The target is the LtfC/p132/Gp6 beta-sandwich domain-containing protein.

Target sequence: MAVSLKKKVQNFTIDQGATFEKTIGAENSSSAAVTISSGTVAGGIIKNFAYANTLQTFTTSLSGANCTFSLTATQTAALAEGKYYYSLTYTQSGGTVKERLAEGLITISPSAEIDNG

Starting minibinder: SLADIMEFRREYQAFMRELQRNANEIRQELRELRQERQRMRQQGQQNAEQEELEREIAQAEQNLAELEDFMKEQERGYRAQMAKRMAALAAQ

A model of the two together, with the target as the first chain:
Amino acid sequence: MAVSLKKKVQNFTIDQGATFEKTIGAENSSSAAVTISSGTVAGGIIKNFAYANTLQTFTTSLSGANCTFSLTATQTAALAEGKYYYSLTYTQSGGTVKERLAEGLITISPSAEIDNG
Amino acid sequence: SLADIMEFRREYQAFMRELQRNANEIRQELRELRQERQRMRQQGQQNAEQEELEREIAQAEQNLAELEDFMKEQERGYRAQMAKRMAALAAQ
């Protein structure tokens, strides 16, 4: 009975070339907060679900039940306009149990000032 | 392994269900906007509200088309990867 998180499905729009940062709270299936700061969260952006070829990796920071994940302006500038898939995976302390914390679509909105990095 | 392949398929199917749900939400939005456009045309309205509505419709149409193209690309990737995994399994 290893599943302790209710996966969050959230979509985001990121302006190309803008710094991106969001915080999400981990919850169980009863909507109670779940402390994740003793473990790790990793994740990134891919263009195609099937290939898992990470295009950009989030910087993550954990505090209690909260995960803050971000991309720099340079990272968002390097993504062409369009739709992408992202995911965040939580690894419990001890390293063997992994749970999906969040996933969804990211839309990169174009900017006239960005020529691609 | 076969278990890994079945998990991959299950994850893909869940992913595509979410994309389809998003597409259906946009389709519903378009239906509502187009009904409003029809009402404005029947009432003879010619103003900034109609122009804004036309922009909203165009944006939603573009968003849906881009999502549908994204879904097609996911399907192509999935089929290619599944064929590769099935071939590797058969070679065992």

Every structure and binding effect described here is computed rather than measured.

## Positions 70 and 77

Could leucine in place of Phe70, with isoleucine in place of Gly77, give the binder a tighter hold? No, the predicted hold is far looser.

On the binder's second helix, Phe70 rests against the target's Lys83, Tyr84 and Leu105, while Gly77 skims target Asn48, Ala50 and Tyr51. Losing the ring or crowding the glycine's space could be responsible, but the variant cannot be placed reliably. The parent sequence, meaning the best design so far, remains the starting one.

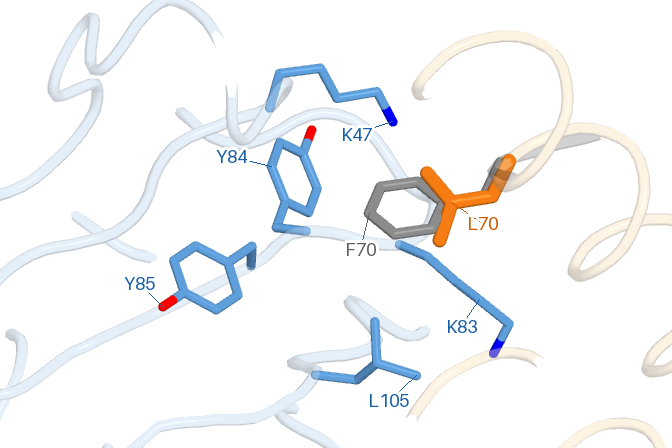
Leucine (orange) in place of Phe70 (gray), overlaid on the parent's pose, with target Lys83, Tyr84 and Leu105 in blue. Only one of the repeated predictions is pictured each time, with dashes for its possible hydrogen bonds; the text follows the consensus of the predictions, so the two can differ.

## Positions 15 and 70

Is the variant with tryptophan in place of Phe15 and leucine in place of Phe70 affinity-enhancing, affinity-reducing or neutral? Strongly affinity-reducing, by prediction.

Phe15, on the binder's first helix, meets the target's Phe49 and Tyr85. Each helix thus has an aromatic contact altered, and no dependable complex emerges to show which matters more.

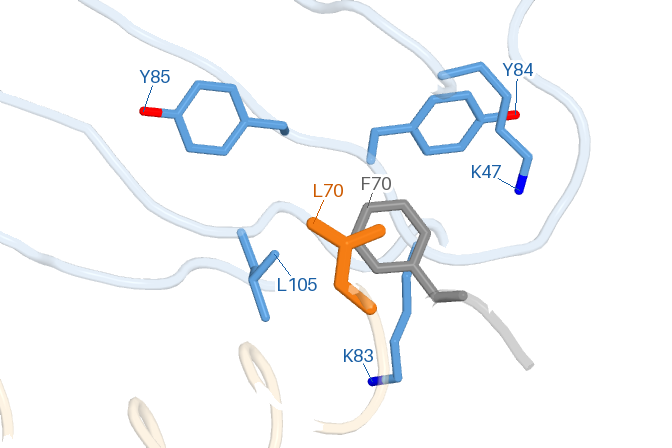
Leucine in place of Phe70, near target Lys83, Tyr84 and Leu105.

## Positions 11 and 15

Does tryptophan in place of Glu11, with valine in place of Phe15, compromise recognition of the target? Yes, modelled recognition suffers badly.

Both original residues lean on the target's Phe49. Valine may be too short to stand in for a ring, and it suits helices poorly, though the new contacts are uncertain.

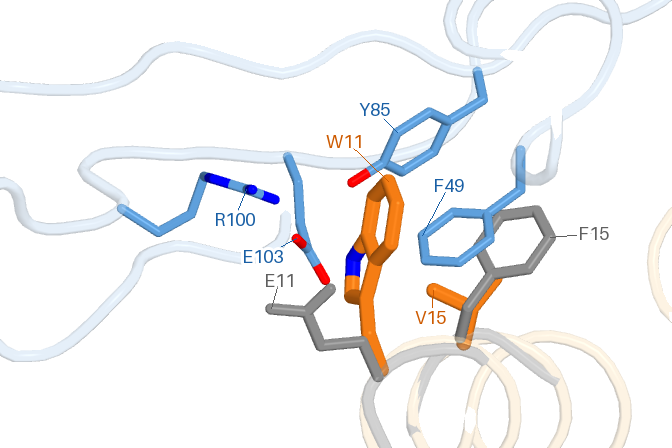
Tryptophan in place of Glu11 and valine in place of Phe15, overlaid on the parent's pose near target Phe49 and Tyr85.

## Positions 18 and 19

Could phenylalanine in place of Glu18 and lysine in place of Leu19 tighten the hold? No, a much looser hold is expected.

These first-helix residues originally touch the target's Val9 and Leu105, respectively. Lysine might bring a charge onto that greasy surface, but there is no trustworthy pose to check.

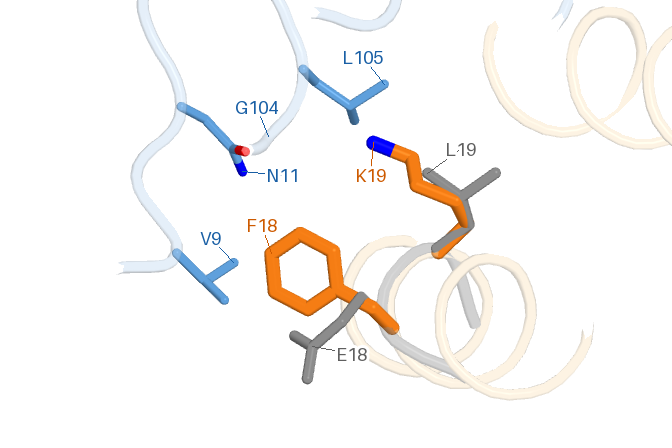
Phenylalanine in place of Glu18 and lysine in place of Leu19, overlaid on the parent's pose near target Val9 and Leu105.

## Positions 15 and 78

Do tryptophan in place of Phe15 and isoleucine in place of Tyr78 raise affinity, lower it or leave it alone? They lower predicted affinity.

Tryptophan keeps the target's Phe49 and Tyr85 and adds its Ile46, while isoleucine also reaches target Phe49. Elsewhere, despite other gains, binder Asn63 and Leu67 let go of target Lys83, and binder Glu18 leaves target Val9 and nears the like-charged target Glu103. Those costs may outweigh the added packing.

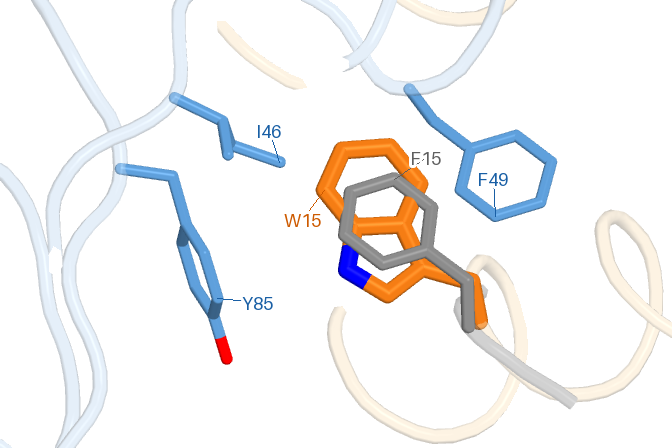
Tryptophan in place of Phe15 near target Ile46, Phe49 and Tyr85, with the parent overlaid on the new pose.

## Positions 15 and 74

Does leucine in place of Phe15, with phenylalanine in place of Gln74, impair recognition? Yes, the computed loss is severe.

From the second helix, Gln74 hydrogen-bonds to the target backbone at Lys47 and Phe49. A phenylalanine side chain cannot do that, and leucine removes the ring beside target Phe49 and Tyr85. Either could explain why no convincing complex appears.

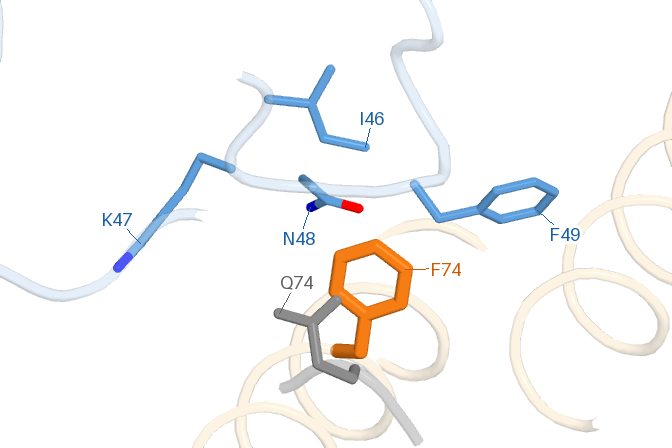
Phenylalanine in place of Gln74, near target Lys47, Asn48 and Phe49.

## Positions 11 and 12

Could methionine in place of Glu11 and arginine in place of Tyr12 strengthen the grip? No, the modelled grip weakens.

Both original first-helix residues press on the target's Phe49. Arginine still does, but methionine only grazes it. Binder Asn63 and Leu67 also lose target Lys83, which may contribute.

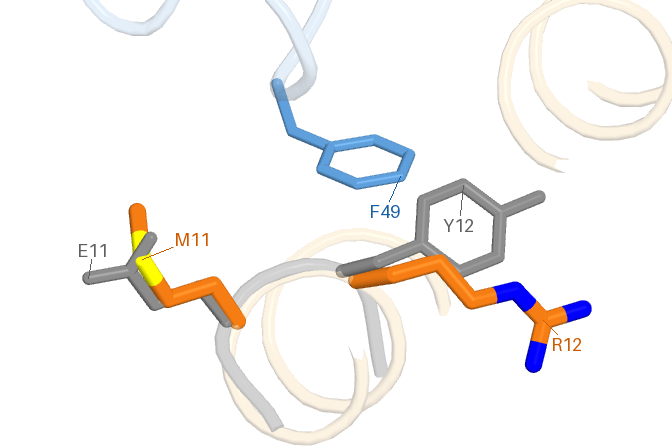
Methionine in place of Glu11 and arginine in place of Tyr12 near target Phe49, with the parent overlaid on the new pose.

## Positions 18 and 77

Is phenylalanine in place of both Glu18 and Gly77 affinity-enhancing, affinity-reducing or neutral? It is predicted to be sharply affinity-reducing.

Binder Glu18 lies against target Val9, and binder Gly77 faces the loop around target Ala50. There may be too little room for a ring at one or both sites, but the variant's placement is unresolved.

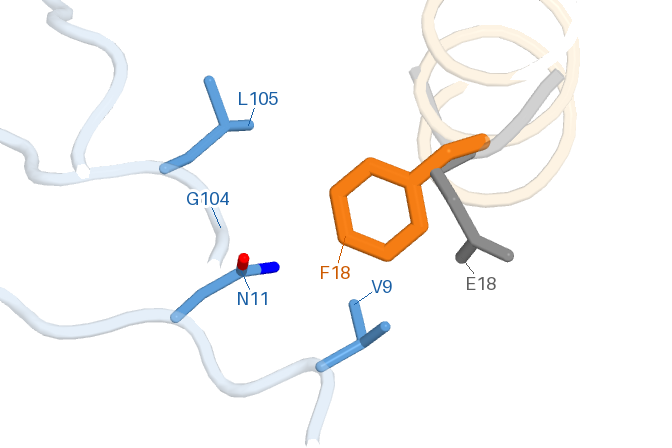
Phenylalanine in place of Glu18, overlaid on the parent's pose near target Val9, Asn11 and Leu105.

## Positions 51 and 74

Does arginine in place of Glu51, with asparagine in place of Gln74, compromise recognition? Yes, predicted recognition declines.

Binder position 51 has no lasting target contact either way. Asparagine keeps the backbone hydrogen bonds to target Lys47 and Phe49 and the packing against target Asn48, so the contacts do not explain the decline.

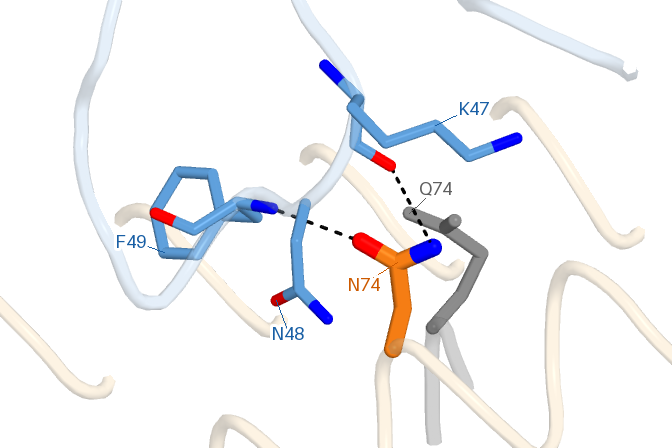
Asparagine in place of Gln74, near target Lys47, Asn48 and Phe49.

## Positions 72 and 74

Could alanine in place of Lys72, with asparagine in place of Gln74, give a tighter hold? No, the computed hold is looser.

Binder position 72 never steadily engages the target, and asparagine again preserves glutamine's contacts. Binder Phe70 gains target Lys47, while binder Glu18 loses target Val9. Two setbacks sharing asparagine suggest that the shorter amide fits less well, although it is never tested alone.

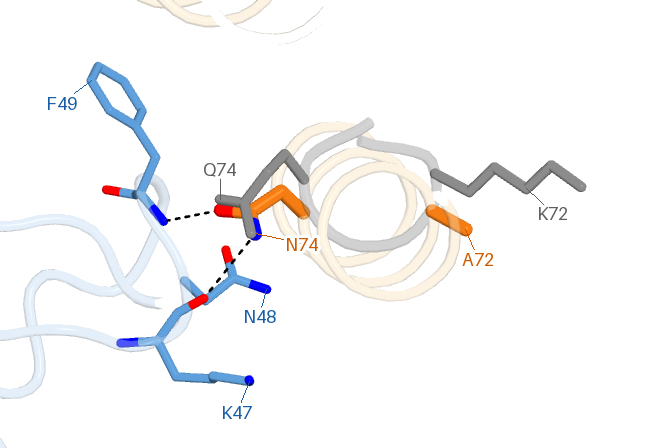
Asparagine in place of Gln74 and alanine in place of Lys72, with target Lys47, Asn48 and Phe49.

## Positions 63 and 80

Are histidine in place of Asn63 and leucine in place of Ala80 helpful, harmful or neutral for affinity? About neutral in the prediction, so the parent sequence stays.

Histidine gives up a hydrogen bond to target Lys83 and merely brushes target Asn11. Leucine, like alanine, hardly reaches target Tyr51. Among other shifts, a new salt bridge from binder Glu18 to target Lys7 may compensate.

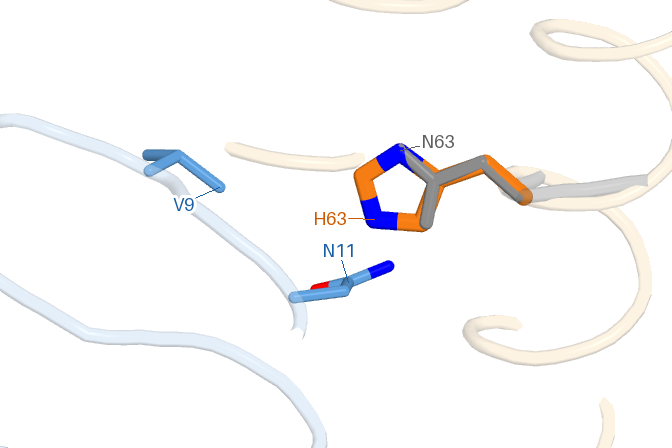
Histidine in place of Asn63 near target Val9 and Asn11, with the parent overlaid on the new pose.

## Positions 8 and 66

Do methionine in place of Phe8 and glutamine in place of Glu66 hurt recognition? Yes, it is expected to fall steeply.

Binder Phe8 sits against target Ala50, and binder Glu66 lightly touches target Lys83. Losing a ring or a charge attraction might matter, but without a reliable pose the cause stays open.

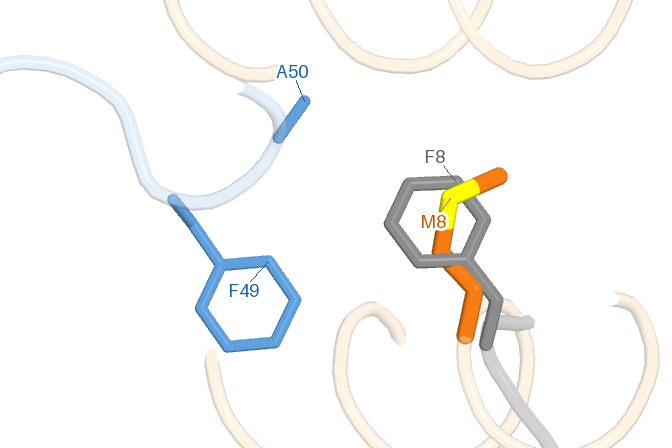
Methionine in place of Phe8, overlaid on the parent's pose near target Phe49 and Ala50.

## Positions 22 and 74

Could phenylalanine in place of Asn22 and glutamate in place of Gln74 tighten the hold? Yes, the predicted hold is far tighter, and both changes enter the parent sequence.

On the first helix, Asn22 scarcely meets the target's Asn11 and Leu105. Phenylalanine instead spreads across target Val9, Tyr85, Glu103 and Gly104. Glutamate lies against target Asn48 and Phe49 but loses the backbone hydrogen bonds.

The binder also shifts: its Glu18 gains a salt bridge to target Arg100, its Tyr12 and Phe15 leave target Phe49, and its Phe8 leaves target Ala50. Covering the target's strands with a ring plausibly drives the gain, but the two changes are not separated here.

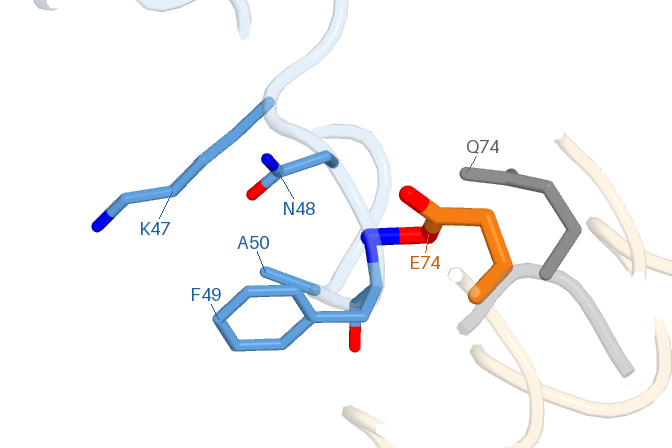
Glutamate in place of Gln74, near target Lys47, Asn48 and Phe49.

## Positions 11 and 74

Is the variant with asparagine in place of Glu11 and glutamine in place of Glu74 affinity-enhancing, affinity-reducing or neutral? It is computed to be affinity-enhancing and becomes the parent sequence.

The restored glutamine hydrogen-bonds to the backbone of target Phe49, and binder Tyr12 and Phe15 return to that residue. Binder position 11 stays peripheral, trading a faint contact with target Tyr51 for others with target Ala52 and Asn53. Glutamine can donate a hydrogen bond where glutamate cannot, which may help, though either change could contribute.

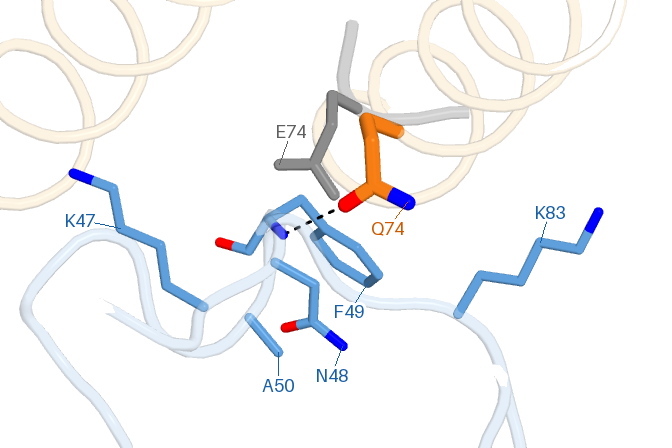
Glutamine in place of Glu74, near target Lys47, Asn48 and Phe49.

## Positions 25 and 70

Does lysine in place of Glu25, with leucine in place of Phe70, compromise recognition? Yes, modelled recognition is far poorer.

On the first helix, Glu25 pairs with target Lys7 while sitting near target Glu103. Lysine swaps which one attracts and which repels. Leucine keeps the target's Lys83 and Tyr85 but loses its Tyr84 and Leu105. Every variant carrying this leucine fares badly, suggesting that the ring's breadth matters.

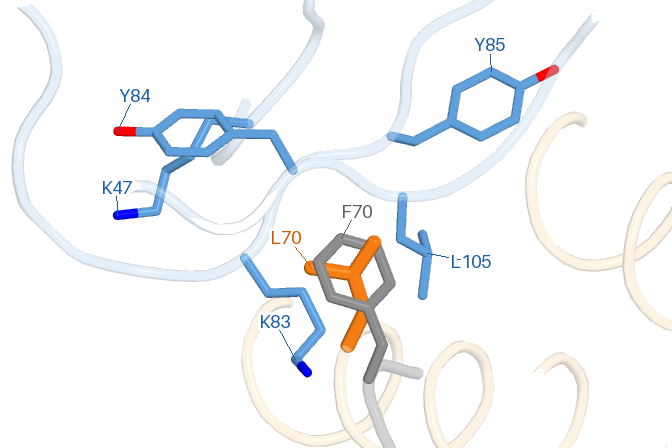
Leucine in place of Phe70, near target Lys83, Tyr84, Tyr85 and Leu105.

## Positions 22 and 78

Could tyrosine in place of Phe22 and leucine in place of Tyr78 give a firmer hold? No, a much weaker one is predicted.

Tyrosine keeps phenylalanine's target partners, while leucine largely loses the contact that binder Tyr78 makes with target Phe49. That loss, or the cost of burying the new hydroxyl, could be responsible.

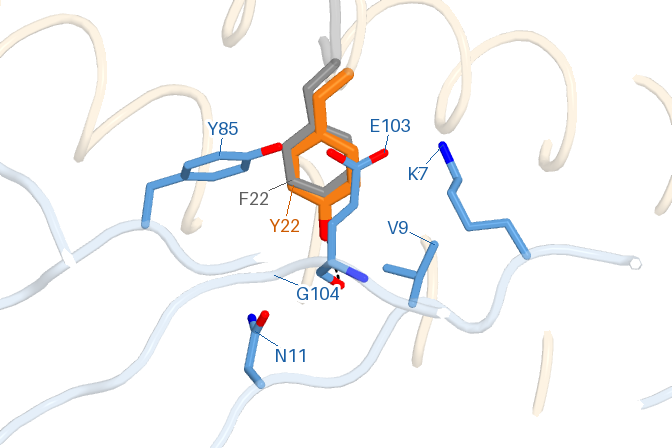
Tyrosine in place of Phe22, near target Val9, Tyr85, Glu103 and Gly104.

## What this target wants

The best design carries phenylalanine in place of Asn22 and asparagine in place of Glu11, with Gln74 restored. It is predicted to bind far better than the start, with a confidently modelled interface.

Final sequence: SLADIMEFRRNYQAFMRELQRFANEIRQELRELRQERQRMRQQGQQNAEQEELEREIAQAEQNLAELEDFMKEQERGYRAQMAKRMAALAAQ

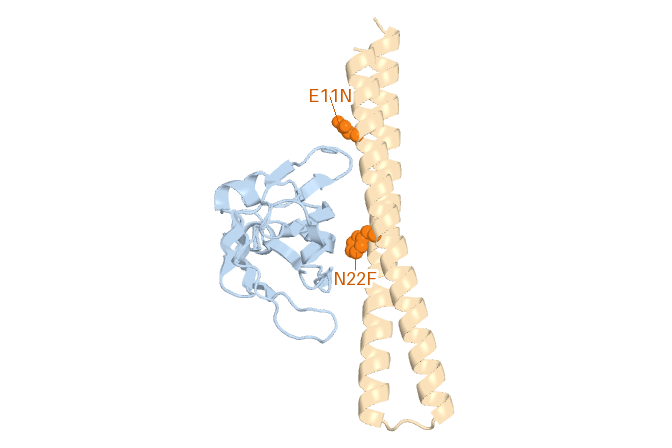
The final complex, with the target pale blue, the binder pale orange and its changed side chains, Asn11 and Phe22, as orange spheres.

The predictions favor an aromatic face shared between two helices. Binder Phe22 covers target Val9, Tyr85, Glu103 and Gly104, and binder Phe70 covers target Lys83, Tyr84, Tyr85 and Leu105. The binder's Tyr12, Phe15 and Tyr78 gather around target Phe49, whose backbone appears best served by glutamine at binder position 74. Alongside, binder Glu18, Arg21 and Glu25 form salt bridges with target Arg100, Glu103 and Lys7, respectively, though each also lies near a like charge.

Because the changes come in pairs, warnings about single binder positions are inferences. The predictions lean against replacing Phe15, trading the rings at 70 or 78 for aliphatic side chains, shortening Gln74, and adding bulk at Gly77. They also favor keeping Glu18 acidic, Leu19 hydrophobic and the ring at 22 free of a hydroxyl.